# Fitting a helical minibinder to ribosomal protein bS20

The surface that the binder covered on bS20, a protein of the bacterial small ribosomal subunit, was largely helical, with nonpolar side chains lying among lysines and arginines. All structures and binding outcomes described here were computed, and none was measured.

Target sequence: MANYKSAKKRIKVADRNRVQNSLVKSRARTAMKKVVRALGDNSTDLESLTKLAVSELDKAQAKGVLHKNAVARHKSRLMKKVNATAQA

Starting binder, 81 residues: PPPPPPPPEELESAFEALLEELEEAEEEEPDNPFDLAMDIIEDAIDIIIKFRKKYGPEAAKEISEEAYYIVDKILALIDNQ

Co-folded model of the target and the binder:
Amino acid sequence: MANYKSAKKRIKVADRNRVQNSLVKSRARTAMKKVVRALGDNSTDLESLTKLAVSELDKAQAKGVLHKNAVARHKSRLMKKVNATAQA
Amino acid sequence: PPPPPPPPEELESAFEALLEELEEAEEEEPDNPFDLAMDIIEDAIDIIIKFRKKYGPEAAKEISEEAYYIVDKILALIDNQ
Repeated sequence: MANYKSAKKRIKVADRNRVQNSLVKSRARTAMKKVVRALGDNSTDLESLTKLAVSELDKAQAKGVLHKNAVARHKSRLMKKVNATAQA
Repeated sequence: PPPPPPPPEELESAFEALLEELEEAEEEEPDNPFDLAMDIIEDAIDIIIKFRKKYGPEAAKEISEEAYYIVDKILALIDNQ
């Protein structure tokens, strides 16, 4: 019977962290999908949406959802593609 | 003459190759499915840029609507693992 209150608290904290990481993933995916749409629409918002996507990737790194090397790779790939579109 | 619309078969073939990449990654059980999801979205961006260069910006609008739908379906499959 000892530690029942402590165990209950640990379960609640773990569940809250799982939900927060899901939100971080959803925000990053949504930001990346908005870049996809902006590229198709030839939108003047492309630069601002790209900066938003980079910010969401940085948040995913801060939350431990993505390793820093993965985030650097994704940011580099995204910026290269966007810069190539702007030159075209 | 006006720019031709992109052939649907070419677009479908490009995204079928993307789905094949996903299936191969799933067989190996990726260490981080979210990292894979980001790679898939980036590959879809490459497809849109390729079609924009080949068929013009108006064609890219039509392609981006289909790409958005397909990317959303692929991400749902990854999340269900």

Binder helix 2 lay across target M32, V36 and L39 and faced the basic stretch from target R73 to K81. Binder helix 3 ran alongside target R29 to G40. Each candidate was made from and compared with the baseline, the best design so far, and its mutations were carried forward only if it improved on that design.

## The core and its charged border

The first candidate was D39L+E42Y. Binder D39 had formed salt bridges with target R73 and R77, while binder E42 had paired with target R77, hydrogen-bonded to H74 and touched M32 and K81. What the mutations did was reduce predicted binding. No reliable pose emerged, but removing two acids from a basic surface was a plausible cause.

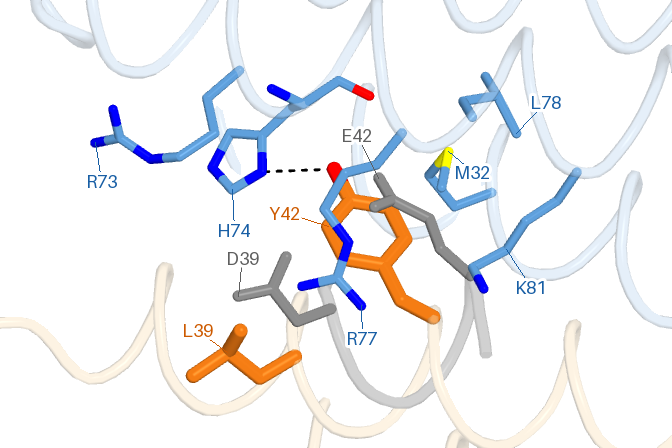
Binder D39L+E42Y near target R73, H74, R77 and K81, with old side chains gray, new ones orange and target residues blue. These views use one predicted model apiece and draw its polar contacts as dashes; the description keeps to bonds found in a majority of the models.

In N32L+D43Q, the binder's loop asparagine had hydrogen-bonded to the backbone of target V65, and its aspartate had paired with target R77. When these mutations were introduced, the prediction was looser binding. Neither new residue held a contact, and nearby packing changed, so the cost could not be assigned to one position.

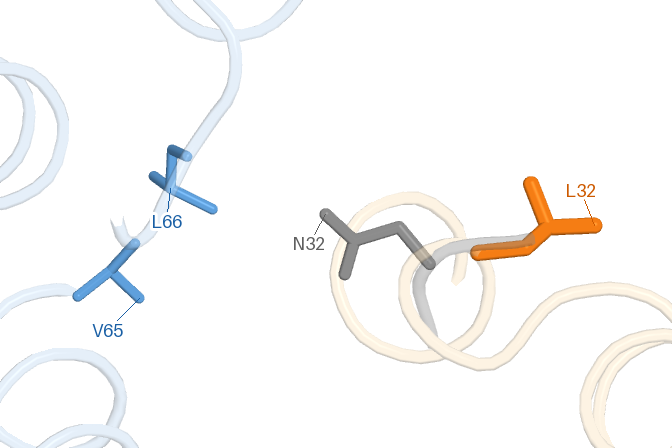
Binder N32L beside target V65 and L66.

I45K+L75E changed binder I45, which had rested against target V36, L39 and K81, and binder L75, which had lain against target R29 and K33. This variant lost a great deal of predicted affinity and could not be placed with confidence. A lysine would probably be unwelcome among nonpolar residues and beside another lysine, although the glutamate may have contributed.

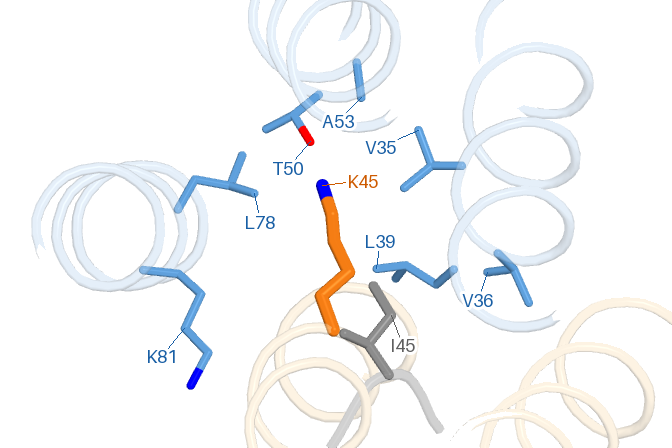
Binder I45K among target V35, V36, L39, L78 and K81.

D35Q+S64D+Y68D+D79W spanned both contact helices. Binder D35 had engaged target L66, R73 and H74; binder S64 had touched target G40; binder Y68 had covered target K33 and R37; and binder D79 had paired with target R29. Their effect was to reduce predicted binding sharply. Salt-bridging acids and an aromatic surface had gone together, and without a dependable pose the cause remained open.

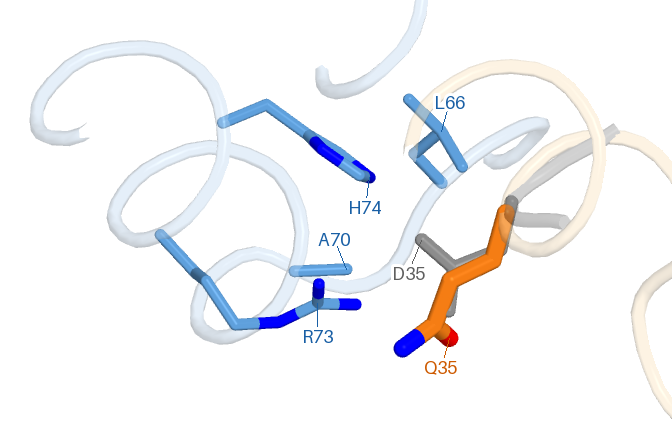
Binder D35Q, laid onto the earlier design's pose, near target L66, A70, R73 and H74.

## Helix 3 and the edges of the site

In K61R+L75F, binder K61 had shared a backbone hydrogen bond with target G40, and binder L75 had touched target R29 and K33. With these mutations came tighter predicted binding, and the candidate became the baseline. The new arginine only grazed target G40 and D41, while the phenylalanine settled against target A28 and R29. A flat ring can cover the hydrocarbon stem of an arginine, which may explain the gain, though neither mutation was tested alone.

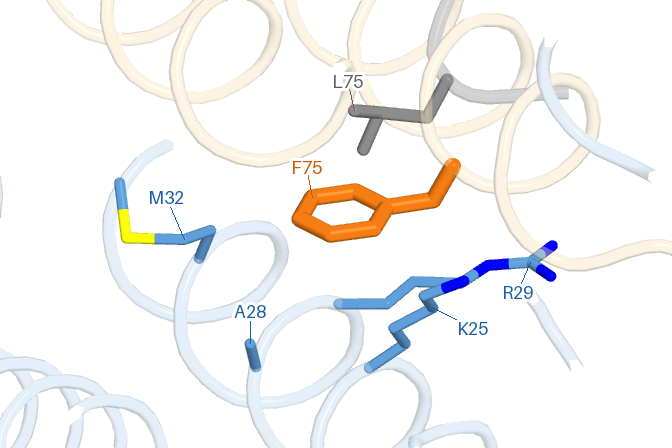
Binder L75F near target K25, A28, R29 and M32, with the old binder laid onto the new pose.

E27Y+N80D altered two binder residues, on helices 1 and 3, that had no lasting contact with the target. The variant roughly kept its predicted affinity, and the baseline stood. The replacements also stayed unengaged, which probably explained the lack of effect.

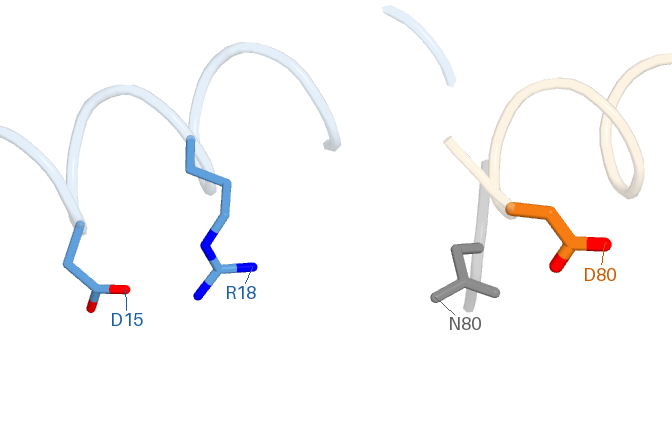
Binder N80D with target D15 and R18.

E23V+D39L+R52F came next. Binder E23 had been free of the target, D39 had paired with target R73 and R77, and binder R52 had hydrogen-bonded to the backbone of target L39 while touching N42. What this set did was weaken modelled binding. The leucine met target H74 and the phenylalanine met target N42, but binder D43 also lost its salt bridge to target R77. Nonpolar contact apparently did not repay the lost polar bonds.

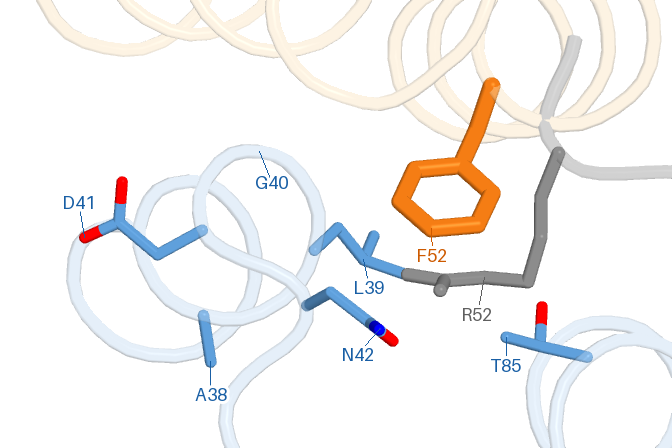
Binder R52F near target L39, G40, D41 and N42.

K73R+L77F changed two residues of binder helix 3 that had no regular target partner. Once they were introduced, predicted binding held about steady. Binder R52 gained a hydrogen bond to target N42, but neither new side chain engaged the target, consistent with positions outside the interface.

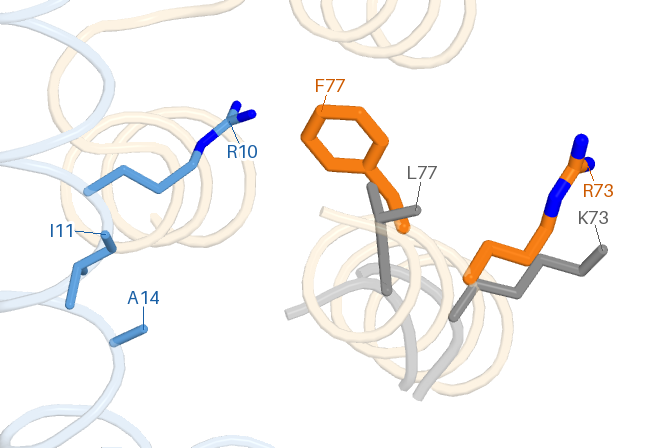
Binder K73R+L77F with target R10, I11 and A14.

In E27F+A60R, binder E27 had made no stable contact and A60 had only brushed target G40. The variant retained about the same computed affinity. The pose shifted, with the phenylalanine reaching target K8 and K9 and the arginine lying against target G40, D41 and N42, while binder F75 left target A28. The contacts did not explain why the wider footprint brought no benefit.

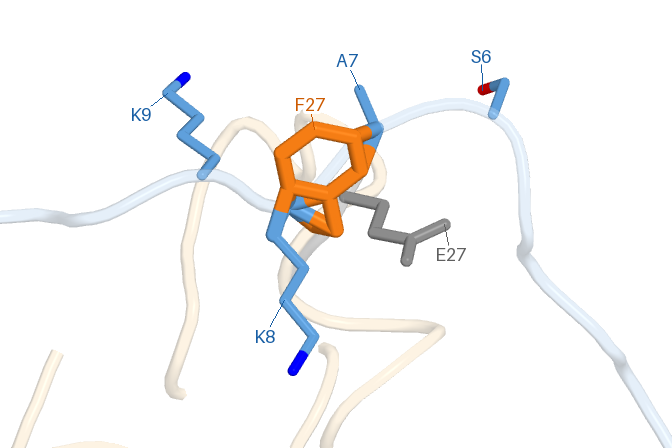
Binder E27F beside target S6, A7, K8 and K9.

## The salt bridges and neighboring packing

D46Q+D72Y replaced two binder aspartates, the first paired with target K81 and the second with target R29 and K33. Together they cut predicted binding severely, leaving no trustworthy pose. Each contact helix had given up an acid, suggesting that charge pairing mattered at one or both sites.

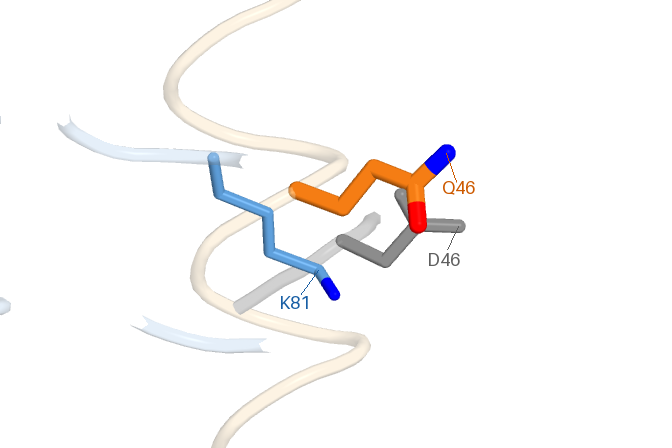
Binder D46Q beside target K81.

In E42A+R52G, binder E42 had bonded to target H74 and R77, and binder R52 had held the backbone of target L39 and touched N42. When both were cut back, the model showed looser binding. The alanine scarcely reached target R77 and K81, and the glycine kept no contact. Both were probably too small to do the old work, and glycine may also have destabilized the helix.

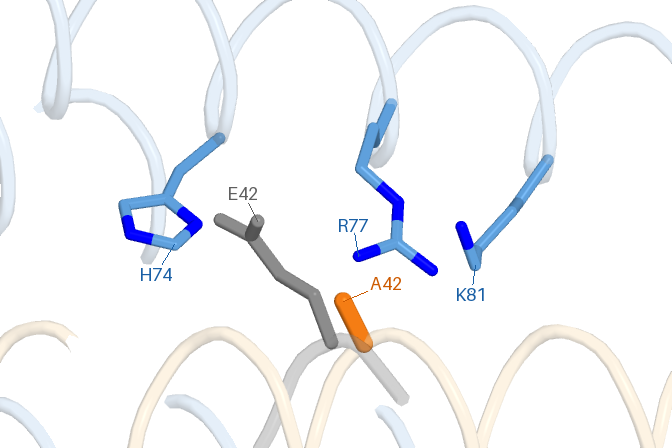
Binder E42A facing target H74, R77 and K81.

L22V+Y68L changed binder L22, which had no target partner, and Y68, which had lain over target K33 and R37. The variant gained predicted affinity and became the baseline. The valine remained unengaged, while the leucine sat against target K33 and V36. An aliphatic side chain may have suited the nonpolar V36, although an indirect effect of L22V could not be excluded.

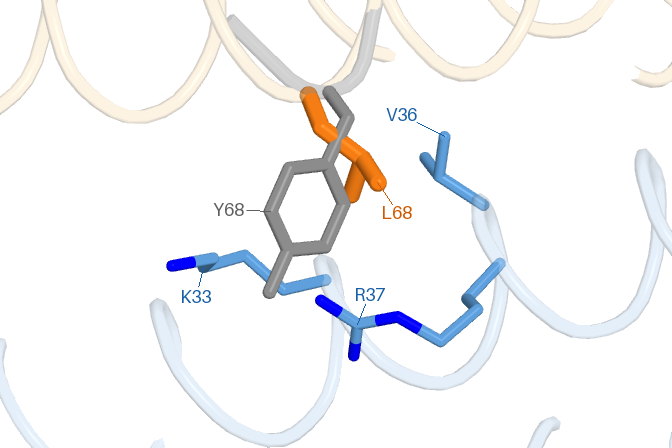
Binder Y68L near target K33, V36 and R37.

N32F+D39N+R52S+V71I altered four contacts. The binder's N32 and R52 had bonded to the backbones of target V65 and L39 respectively, its D39 had paired with target R73 and R77, and its V71 had touched target K33. The net effect was to lower predicted binding. The new asparagine hydrogen-bonded to target R73, the phenylalanine and isoleucine made only glancing contacts, and the serine made none. Losing the bonds to the target backbone was one possible cause.

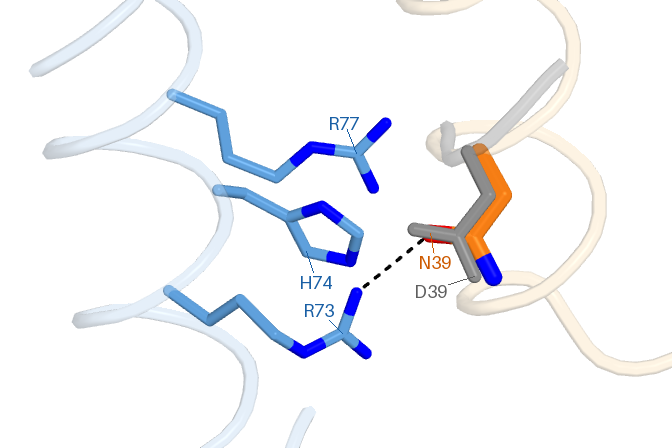
Binder D39N near target R73, H74 and R77.

In E42Y+I45W+F75Y, binder E42 had engaged target H74, R77 and K81, binder I45 had touched target L39 and K81, and binder F75 had leaned on target R29. With the three introduced, modelled binding loosened. The pose moved: binder Y42 hydrogen-bonded to target H74, the tryptophan spread across target V35, L39, L46, K81 and V82, and binder Y75 stayed on target R29. Added bulk may have displaced helix 2, and tyrosine could not replace the salt bridge to target R77.

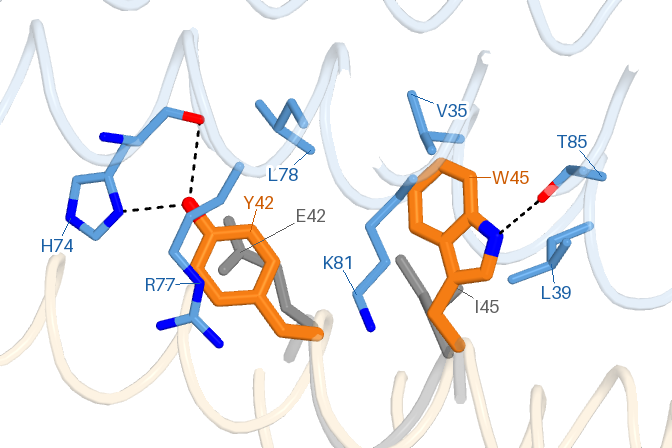
Binder E42Y+I45W near target V35, L39, H74, R77 and K81, with the old binder laid onto the new pose.

## The end of helix 3 and the face of helix 2

In I41T+S64A+D79I, binder I41 had rested on target M32, binder S64 had skimmed target V36 and G40, and binder D79 no longer had a consistent partner. The variant kept roughly the baseline's predicted affinity. Threonine and alanine preserved the old contacts, and the new isoleucine lay against target K25, S26 and R29. That extra packing was perhaps worth little, or was offset by the other mutations.

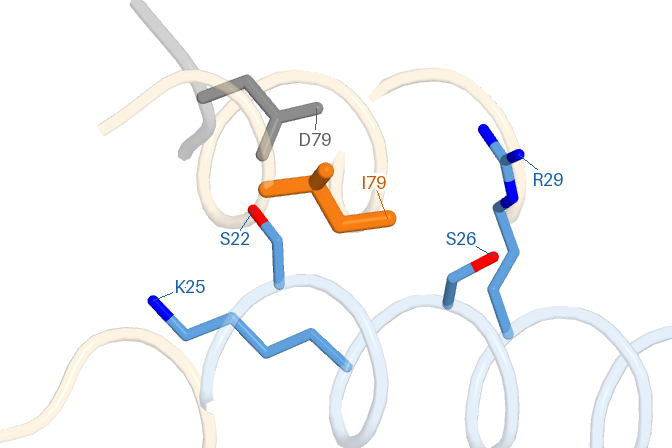
Binder D79I near target S22, K25, S26 and R29.

V71I+D79I combined the same mutation of the unpaired aspartate with one at binder V71, which had touched target K33. What the pair did was leave predicted binding essentially as it was. Binder I71 reached target K33 and V36, and binder I79 met target K25. Meanwhile binder D72 lost its salt bridge to target R29, possibly cancelling any benefit.

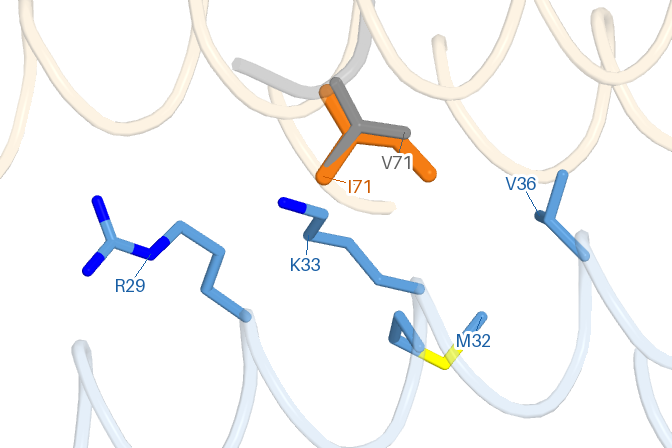
Binder V71I near target R29, M32, K33 and V36.

D35L+I45D+R52N+V71E followed. Binder D35 had bonded to target R73 and H74, binder I45 had touched target L39 and K81, binder R52 had engaged target L39 and N42, and binder V71 had met target K33. On introducing these mutations, predicted binding became far looser, and no pose was credible. An acid at the nonpolar position 45 and a leucine at the salt-bridging position 35 were both plausible mismatches, but neither was isolated.

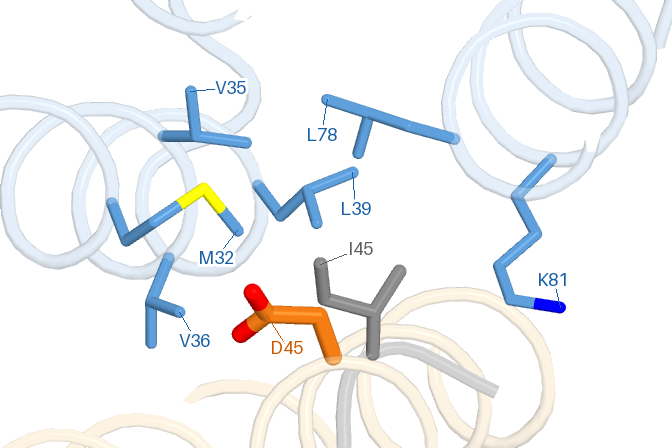
Binder I45D, laid onto the earlier design's pose, among target M32, V36, L39 and K81.

In L11I+E21K+F34M+D79I, only binder F34 had held steady contacts, with target A28, V65 and L66. This variant gained predicted affinity and became the baseline. The methionine stayed on target V65 and L66, binder I79 covered target S22, K25, S26 and R29, and the backbone of binder I78 hydrogen-bonded to target K25. The helix 1 mutations made no contact, and binder N32 let go of target V65. Since D79I had twice appeared without a gain, the improvement probably involved its companions, perhaps the flexible methionine.

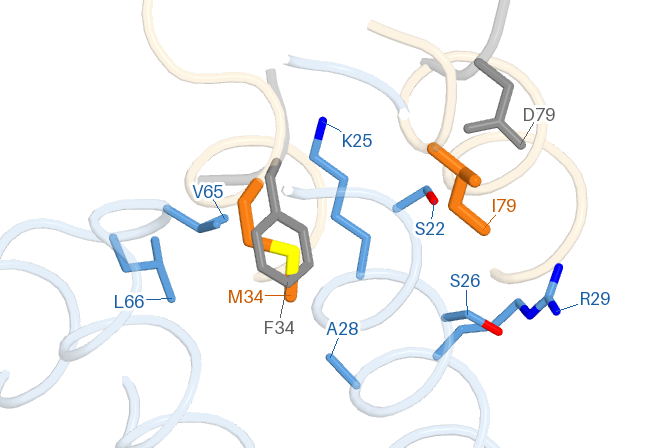
Binder F34M+D79I with target S22, K25, S26, R29, V65 and L66.

In E16D+D39N+I41T, binder E16 had been unengaged, D39 had paired with target R77, and binder I41 had touched target M32. What these mutations did was strengthen predicted binding, and all three were kept. The new aspartate made no contact, the asparagine hydrogen-bonded to target R77, and the threonine stayed on target M32. Binder M34 and F75 now reached target A28, and binder D72 regained its salt bridge to target R29. The helices may have seated better, though no single mutation could be credited.

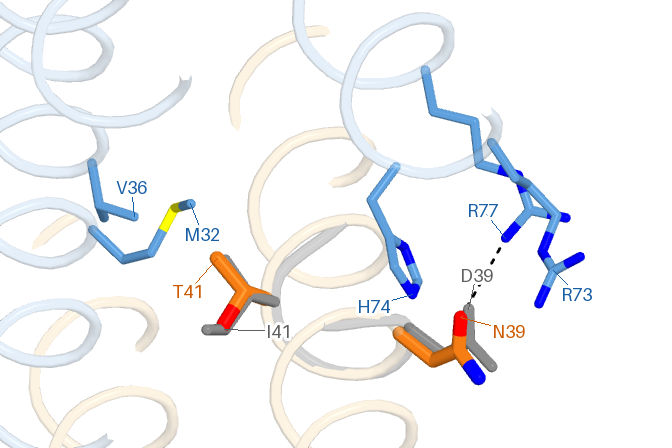
Binder D39N+I41T near target M32, V36, R73, H74 and R77.

## The whole interface

That candidate was the best overall, with a confidently modelled interface and far better predicted binding than the start. It carried L11I+E16D+E21K+L22V+F34M+D39N+I41T+K61R+Y68L+L75F+D79I.

Final binder: PPPPPPPPEEIESAFDALLEKVEEAEEEEPDNPMDLAMNITEDAIDIIIKFRKKYGPEAAREISEEALYIVDKIFALIINQ

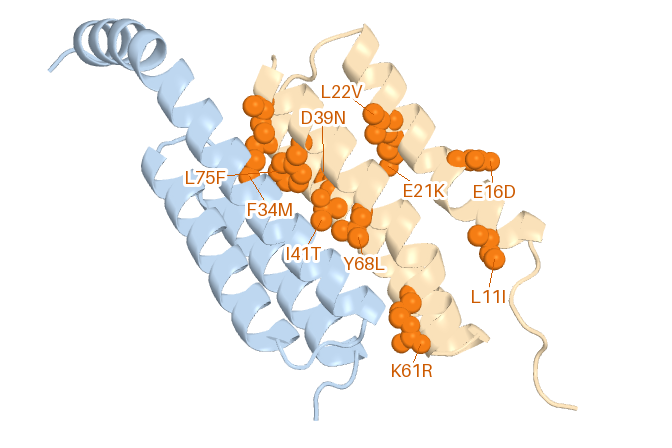
The final complex, with the target pale blue, the binder pale orange and side chains that differ from the start as orange spheres.

The predictions favored a nonpolar center bordered by well-placed acids. Binder D35, E42 and D46 met target R73, R77 and K81 respectively, binder D72 met target R29 and K33, and binder R52 hydrogen-bonded to the target backbone at L39 and G40. Packing came from medium-sized nonpolar side chains at binder positions 34, 38, 45, 49, 68 and 79, together with phenylalanine at 75. Binder position 39 accepted a neutral hydrogen-bonding asparagine, and position 41 a smaller threonine.

The predictions disfavored candidates that put a charge or a tryptophan at binder position 45, put leucine at 39, or replaced R52 or any of those four acids, although each such mutation was tested only alongside others. Added contacts at the margins did not reliably help. The favored binder kept its main polar anchors and fitted compact nonpolar surfaces between them.